A minibinder for the molybdopterin synthase catalytic subunit

The target was the catalytic subunit of molybdopterin synthase, an enzyme that helps build the molybdenum cofactor. The site combined several strands with neighboring loops and helices, presenting aromatic and other nonpolar side chains among charged ones.

Target sequence: MKKIFLEGAIPSEFIADSIAKHQSKHSIGAHNIFLGQVRADEVDGKKVSAIEFTAYEEMALEKAHEIREAAFEKFDLTCLHIYHSLGNVAVGGVCIFVFVSAPRRKQVYEATEWLVNQVKTEVPIFGKEIFENEESQWKVNS

Starting binder, 76 residues: DEEERLLKIVQEVFREEPAFKNFSDEEIEQQARAFMQPGKKIRRIAKNGNDEEVRKLIRILLKASGGSIALVLILQ

In silico complex, binder last:
Amino acid sequence: MKKIFLEGAIPSEFIADSIAKHQSKHSIGAHNIFLGQVRADEVDGKKVSAIEFTAYEEMALEKAHEIREAAFEKFDLTCLHIYHSLGNVAVGGVCIFVFVSAPRRKQVYEATEWLVNQVKTEVPIFGKEIFENEESQWKVNS
Amino acid sequence: DEEERLLKIVQEVFREEPAFKNFSDEEIEQQARAFMQPGKKIRRIAKNGNDEEVRKLIRILLKASGGSIALVLILQ
């Protein structure tokens, strides 16, 4: 099964390397990239400083595989990659990276929106908000 | 039926935990119901998973919370 998890924030270097690796695939005419970033939300006067991500990793890999297979059946895609952080990701850090490639742009737009929604609803990844003043709260995953 | 199934599994997992060693069955049920209250995603996963998968999910969430759920907020 394809790996989807990285410890900590997803580095910008990782994203750049992913783009570069696809330049040899000359049938690709479009890429689309979704990046989810940890926001500096405020809840009851407390500011979020980080999110601690936890997953049921075995089930998450299985669900991600099913989502990947369904995407290839549903859309005309050349490549599809899903990455998500585990552990602590500070505010501003990238925690989800979805990279979709196809011959033409319509498919990558539609597939990216569908994929992000599927990951957020079906993959057992959970976030716990960490606040500046040592309080914490589990994040609602939407 | 699915709500009762999930509630039973959560209670079984909680009874295994040292933090709940001295809790009565009624206290365990109360804690399990509080744990499930905001758990929309947990319910979706439980509906599609077998009992052992659900138990493992609950154990993972308890471990991530530090073994105490008295003040745990469960994300949906």

All structures and effects on binding described here were computational calls, and none was measured.

At the start, the binder's third helix lay against the target stretch from Lys120 to Phe126, and its fourth helix covered target Tyr56 and Phe126. Each step applied script-chosen mutations to the working design, meaning the best one so far. Below, target residues are always labeled as such, and all others belong to the binder.

1. The first step put lysine in place of Ile45 and tyrosine in place of Lys56. Ile45, in the third helix, had rested on target Met59 and Pro124, while Lys56, in the fourth, had touched target Tyr56 and formed a salt bridge with target Glu58. The variant was predicted to be far less able to bind, and was dropped. It could not be placed reliably on the target. A charge in a nonpolar contact was a plausible cause, although the tyrosine may also have contributed.

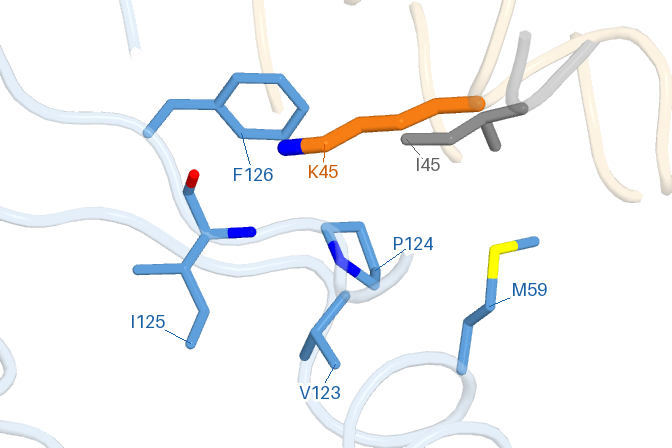
Lysine in place of Ile45, overlaid on the earlier pose near target Met59 and Pro124, with the old side chain gray, the new one orange and target residues blue. Dashes in these pictures mark polar contacts in a single prediction; the discussion ignores those that don't recur across predictions.

2. Next came glutamate in place of Lys56, the partner of target Glu58, and asparagine in place of Leu73, a fifth-helix residue that had leaned on target Gln137. In the prediction, this mutant looked like a wash, so the starting design stayed. The binder shifted and Asn73 had no stable partner, while Glu56 still touched target Tyr56 without the salt bridge. That charge pair therefore seemed dispensable.

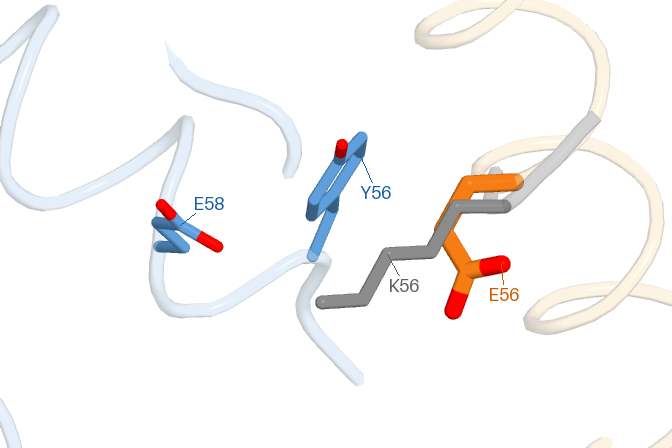
Glutamate in place of Lys56, beside target Tyr56 and Glu58.

3. This step put phenylalanine in place of Lys41 and methionine in place of Gln76. From the third helix, Lys41 had hydrogen-bonded to the backbone of target Lys120, Val123 and Ile125 and lain against target Phe126. The terminal Gln76 had only grazed target Asn141. With both mutations, the binder was predicted to fall far short of the working design, and no dependable pose emerged. Losing Lys41 was the likelier cause, since its ammonium group can donate hydrogen bonds to several carbonyls and a phenyl ring cannot.

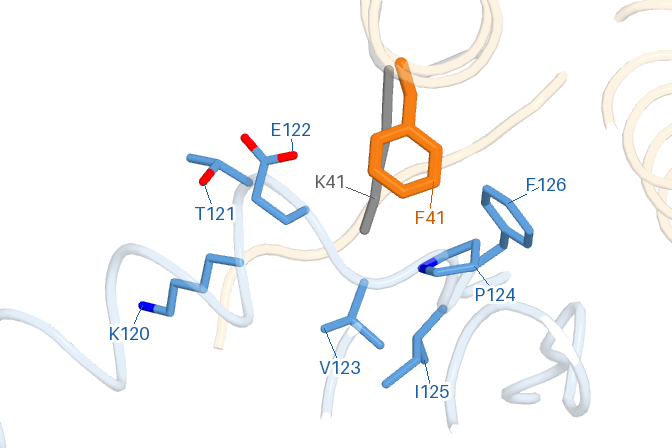
Phenylalanine in place of Lys41, with target Lys120 through Phe126.

4. Arginine went in place of Lys56, beside target Tyr56 and Glu58, and methionine in place of Leu75, a tail residue that had touched target Gly127 and Lys139. As modeled, the pair appeared to leave binding about the same, and it was not kept. Arg56 preserved both of lysine's contacts, as suited another long, positive side chain. In a shifted pose, Met75 met target Lys120, suggesting that the tail could settle in more than one place.

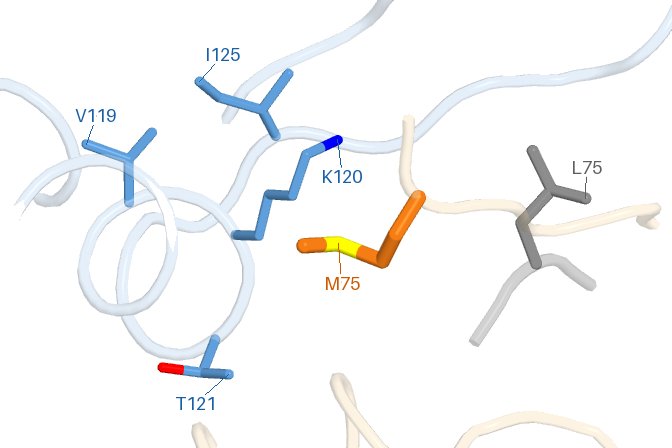
Methionine in place of Leu75 near target Lys120 and Ile125, with the old binder overlaid on the new pose.

5. The mutations here were tryptophan in place of Lys41 and isoleucine in place of Ala64. Lys41 had bonded to the target backbone, and Ala64, in the fourth helix, had sat against target Thr54 and Trp138. The variant was expected to be much less able to bind, and its position was unresolved. Tryptophan probably could not reproduce lysine's set of hydrogen bonds, though a branched side chain at 64 may have added crowding.

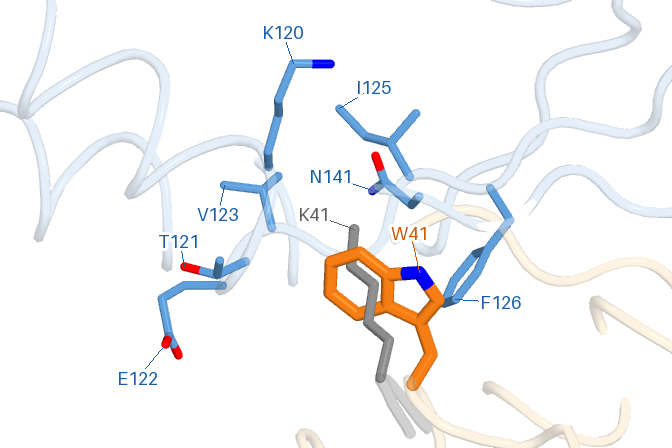
Tryptophan in place of Lys41, overlaid on the earlier pose near target Lys120, Val123 and Ile125.

6. This step combined glutamate in place of Lys41, valine in place of Ile45, glutamate in place of Ala64 and leucine in place of Ser65. The first two positions had engaged the target backbone and the patch around target Pro124. Ala64 had touched target Thr54 and Trp138, and Ser65 had brushed target Lys128 and Trp138. Frankly, the computed result looked like a large setback, with no credible docking. A carboxylate facing backbone carbonyls was a likely problem, but four simultaneous mutations prevented assigning blame.

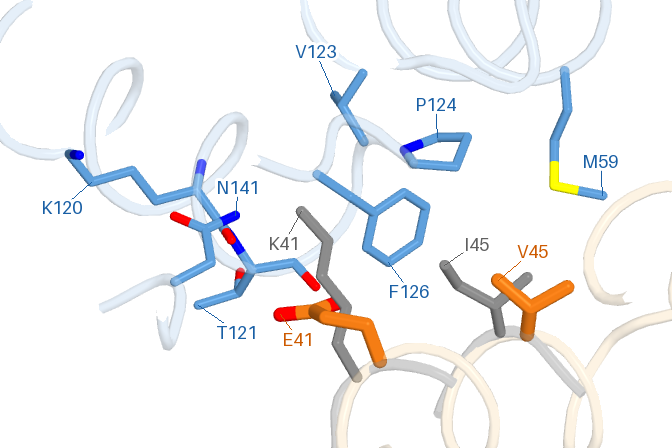
Glutamate in place of Lys41 and valine in place of Ile45, overlaid on the earlier pose near target Met59, Lys120 and Pro124.

7. Arginine was tried in place of Ile60, which had pressed on target Tyr56 from the fourth helix, with aspartate in place of Leu75, the neighbor of target Gly127 and Lys139. With these in place, the modeled binder badly underperformed the working design and had no trustworthy placement. Both mutations replaced nonpolar contacts with charged groups, which are costly to remove from water, so either could have been responsible.

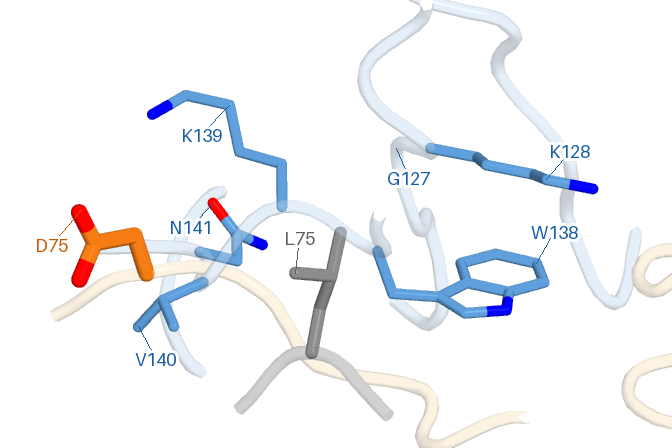
Aspartate in place of Leu75, overlaid on the earlier pose near target Gly127, Lys128 and Lys139.

8. This step put lysine in place of Arg44 and tyrosine in place of Ile74. Arg44, in the third helix, had touched target Thr121 and Glu122 and hydrogen-bonded to the former's backbone. Ile74, in the fifth, had skimmed target Trp138. When modeled, the mutations appeared to make little difference to binding, and neither was retained. The pose moved, Lys44 formed a salt bridge with target Glu122, and Tyr74 found no lasting contact. One polar interaction may simply have replaced another.

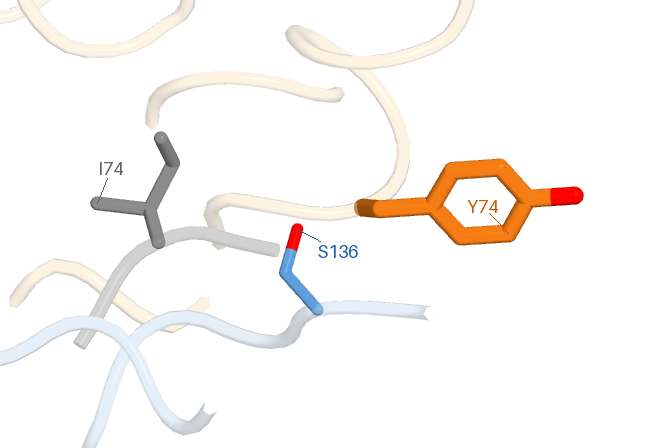
Tyrosine in place of Ile74 near target Ser136, with the old binder overlaid on the new pose.

9. Histidine went in place of Ala64, next to target Thr54 and Trp138, and serine in place of Leu73, next to target Gln137. The variant was predicted to be about as able to bind, so the starting design remained. His64 kept alanine's contacts, reached target Glu52, hydrogen-bonded to target Thr54 and made a backbone hydrogen bond with target Lys128. However, Ser73 only grazed target Trp138, and Leu57 lost target Tyr56. Gains and losses may have canceled.

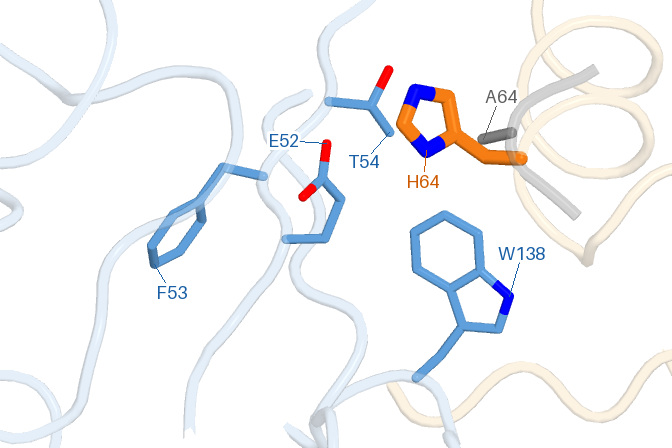
Histidine in place of Ala64, among target Glu52, Phe53, Thr54 and Trp138.

10. Next were phenylalanine in place of Ile42, in the third helix, and arginine in place of Ile74. The isoleucines had made only glancing contact with target Phe126 and Trp138, respectively. In the prediction, this mutant looked like an improvement, and it became the working design. Arg74 formed a salt bridge with target Glu129, whereas Phe42 had no consistent partner. As the binder shifted, Ile45 gained target Glu122, Ile60 gained target Ala55, and Ala64 left target Thr54. The new charge pair was a plausible explanation, but neither mutation was tested alone.

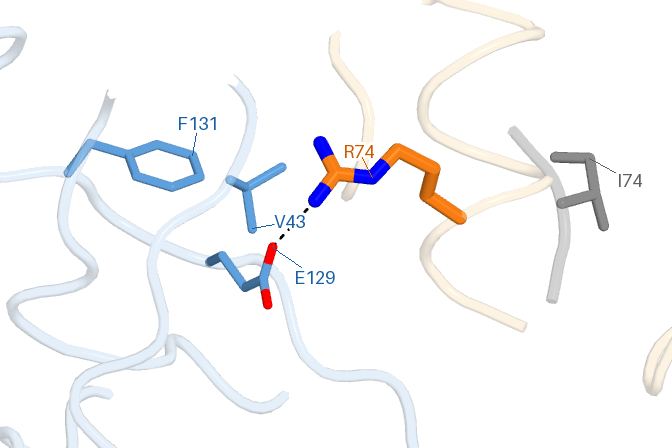
Arginine in place of Ile74 near target Val43, Glu129 and Phe131, with the old binder overlaid on the new pose.

11. This step put methionine in place of Glu53, tyrosine in place of Lys56, tryptophan in place of Leu57 and leucine in place of Arg74. The first three, all in the fourth helix, had touched target Tyr56, with Glu53 also on target Met59 and Leu57 on target Phe126. Arg74 had paired with target Glu129. So altered, the binder was predicted to trail the working design by a wide margin, and it could not be confidently positioned. Bulky rings may have crowded target Tyr56, and leucine could not have kept the salt bridge.

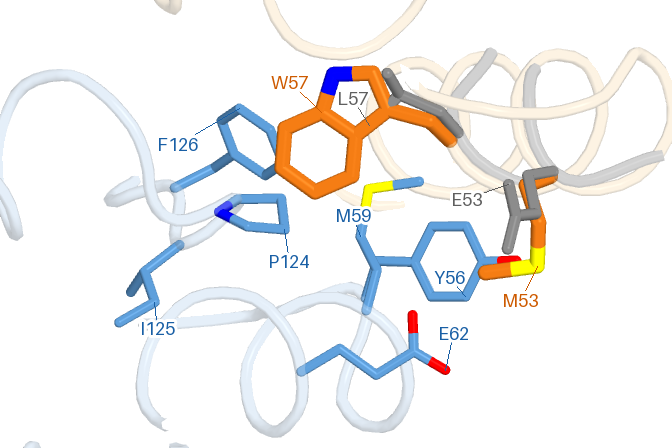
Methionine in place of Glu53 and tryptophan in place of Leu57, overlaid on the earlier pose near target Tyr56, Met59 and Phe126.

12. The mutations were leucine in place of Ile45, glutamate in place of Lys56, glycine in place of Ile60 and alanine in place of Leu75. Ile45 had contacted target Met59, Glu122 and Pro124, and Lys56 target Tyr56. Ile60 had spanned target Ala55, Tyr56 and Phe126, while Leu75 had lain along target Gly127 and Lys128. As modeled, the set appeared to impair binding severely, leaving no reliable pose. Glycine was a strong suspect because it removes packing and loosens helices, though only the glutamate had previously seemed tolerable.

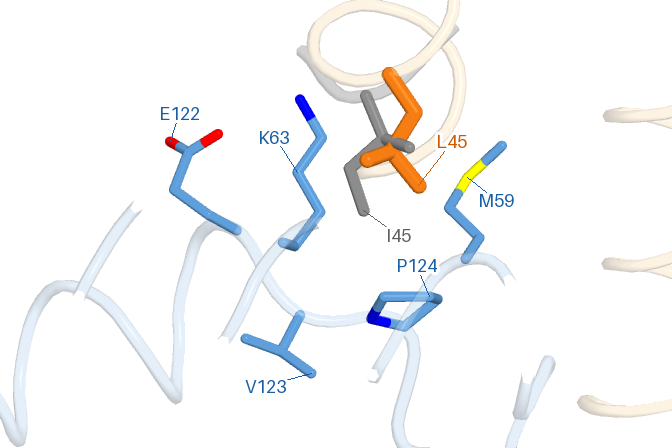
Leucine in place of Ile45, near target Met59, Glu122 and Pro124.

13. Leucine went in place of Glu53, which had touched target Tyr56 and Met59 close to the like charge of target Glu62. Tyrosine went in place of Leu57, which had bridged target Tyr56 and Phe126. The variant was predicted to be far less able to bind, and its placement was uncertain. Together with step 11, this suggested that large rings fit poorly at 57, although both variants also made position 53 nonpolar.

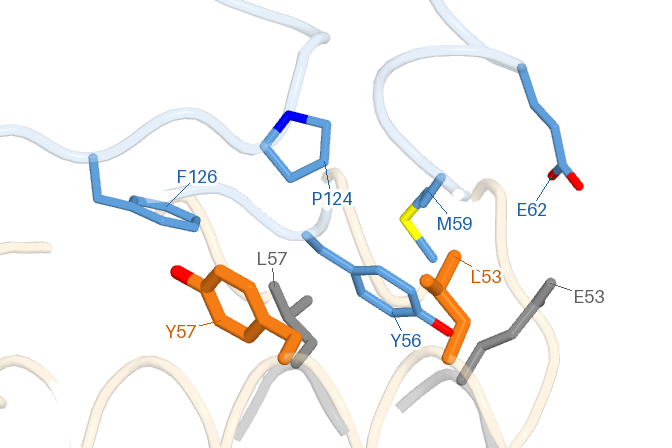
Tyrosine in place of Leu57 and leucine in place of Glu53, overlaid on the earlier pose near target Tyr56, Glu62 and Phe126.

14. This step tried glutamine in place of Glu53, near target Met59 and Glu62, and phenylalanine in place of Leu75, on target Gly127 and Lys128. The computed result looked like an advance, and both mutations were carried forward. Gln53 still touched target Tyr56 and Met59 but brought no negative charge near target Glu62. Phe75 kept leucine's contacts and added target Phe126. Reduced repulsion, broader packing or both could have explained the gain.

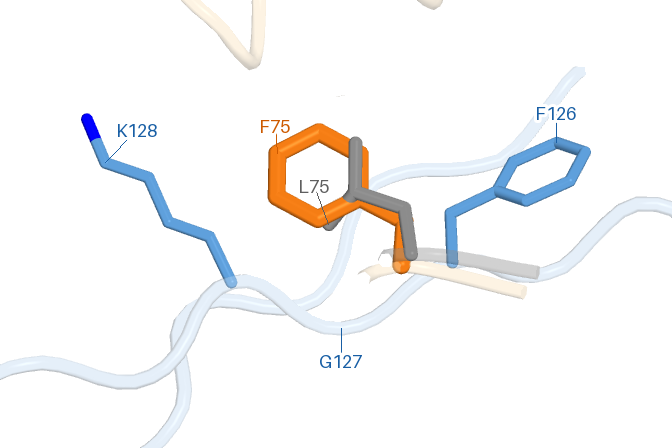
Phenylalanine in place of Leu75, beside target Phe126, Gly127 and Lys128.

15. Isoleucine went in place of Val10, asparagine in place of Gly39, histidine in place of Arg44 and methionine in place of Leu57. Val10, in the first helix, and Gly39, in a loop, had lacked stable target contacts. Arg44 had bonded to target Thr121 and Glu122, and Leu57 had touched target Tyr56 and Phe126. With these four, the binder was predicted to outperform the working design, and replaced it. His44 hydrogen-bonded to target Glu122, and Met57 retained only target Phe126. In the shifted pose, Ala64 regained target Thr54 and made a backbone hydrogen bond with target Lys128, while Ile45, Ile60 and Phe75 lost target Met59, Ala55 and Gly127, respectively. These mixed changes did not clearly explain the gain.

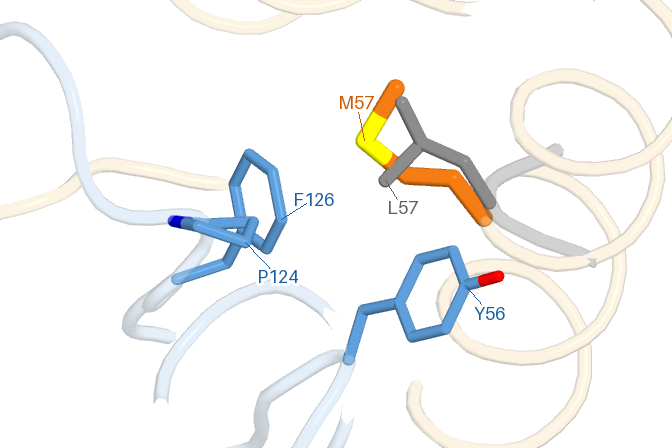
Methionine in place of Leu57, near target Tyr56, Pro124 and Phe126.

16. Phenylalanine was tried in place of Leu61, which had rested on target Phe126 from the fourth helix, with asparagine in place of Phe75, by then only brushing target Ile125 and Phe126. When modeled, the pair appeared to weaken binding, and it was discarded. The binder moved and Ile60 regained target Ala55. Phe61 still met target Phe126, but Asn75 had no steady partner. The cost may have come from extra bulk at 61 or lost nonpolar surface at 75.

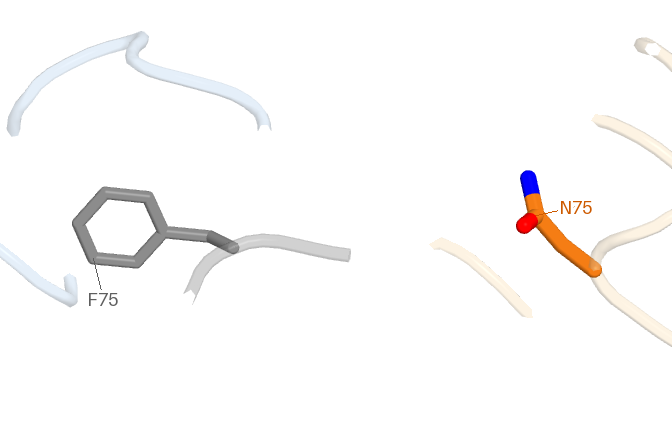
Asparagine in place of Phe75, with the old binder overlaid on the new pose and no target residue near enough to draw.

17. This step put serine in place of Gly49, in a loop, and asparagine in place of Leu71, in the fifth helix. Neither original residue had consistently touched the target. The variant was predicted to be better able to bind, and was kept. Ser49 only grazed target Met59, as Asn71 did target Lys128. Elsewhere, Met57 gained target Tyr56, Arg74 settled against target Lys128 despite their like charges, and Ala64 lost its backbone hydrogen bond. The contacts offered no clear explanation, so the effect may have been indirect.

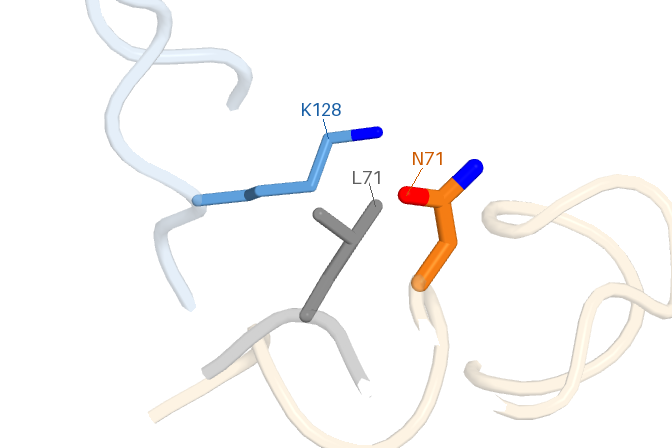
Asparagine in place of Leu71 near target Lys128, with the old binder overlaid on the new pose.

The best design overall came from step 17 and carried the mutations of steps 10, 14, 15 and 17. It was predicted to bind far better than the start, with a confidently modeled interface.

Final binder: DEEERLLKIIQEVFREEPAFKNFSDEEIEQQARAFMQPNKKFRHIAKNSNDEQVRKMIRILLKASGGSIANVLRFQ

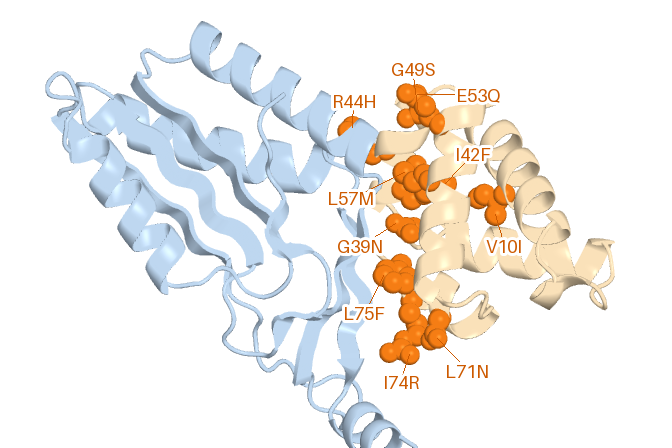
The whole final complex, with the target pale blue, the binder pale orange and side chains that differ from the start shown as orange spheres.

Against this target, the predictions favored lysine at 41, bonded to the backbone of target Lys120, Val123 and Ile125, and isoleucine at 45, on target Pro124. They also favored medium-sized nonpolar side chains at 57, 60 and 61 over target Tyr56 and Phe126. Around that center, the preferred design offered a hydrogen-bond donor at 44 to target Glu122 and a neutral, polar glutamine at 53. Position 56 tolerated either charge, and 64 accepted alanine or histidine. At the binder's end, Arg74 bonded to the backbone of target Glu129 and paired with target Glu134, Phe75 covered target Thr54 and Phe126 through Lys128, and Gln76 shared a backbone hydrogen bond with target Gly127.

The predictions disfavored variants that replaced Lys41 or Ile45, put arginine or glycine at 60, placed aromatic rings at 56, 57 or 61, made 53 nonpolar, or put aspartate or asparagine at 75. Because every step combined mutations, each of these preferences remained an inference.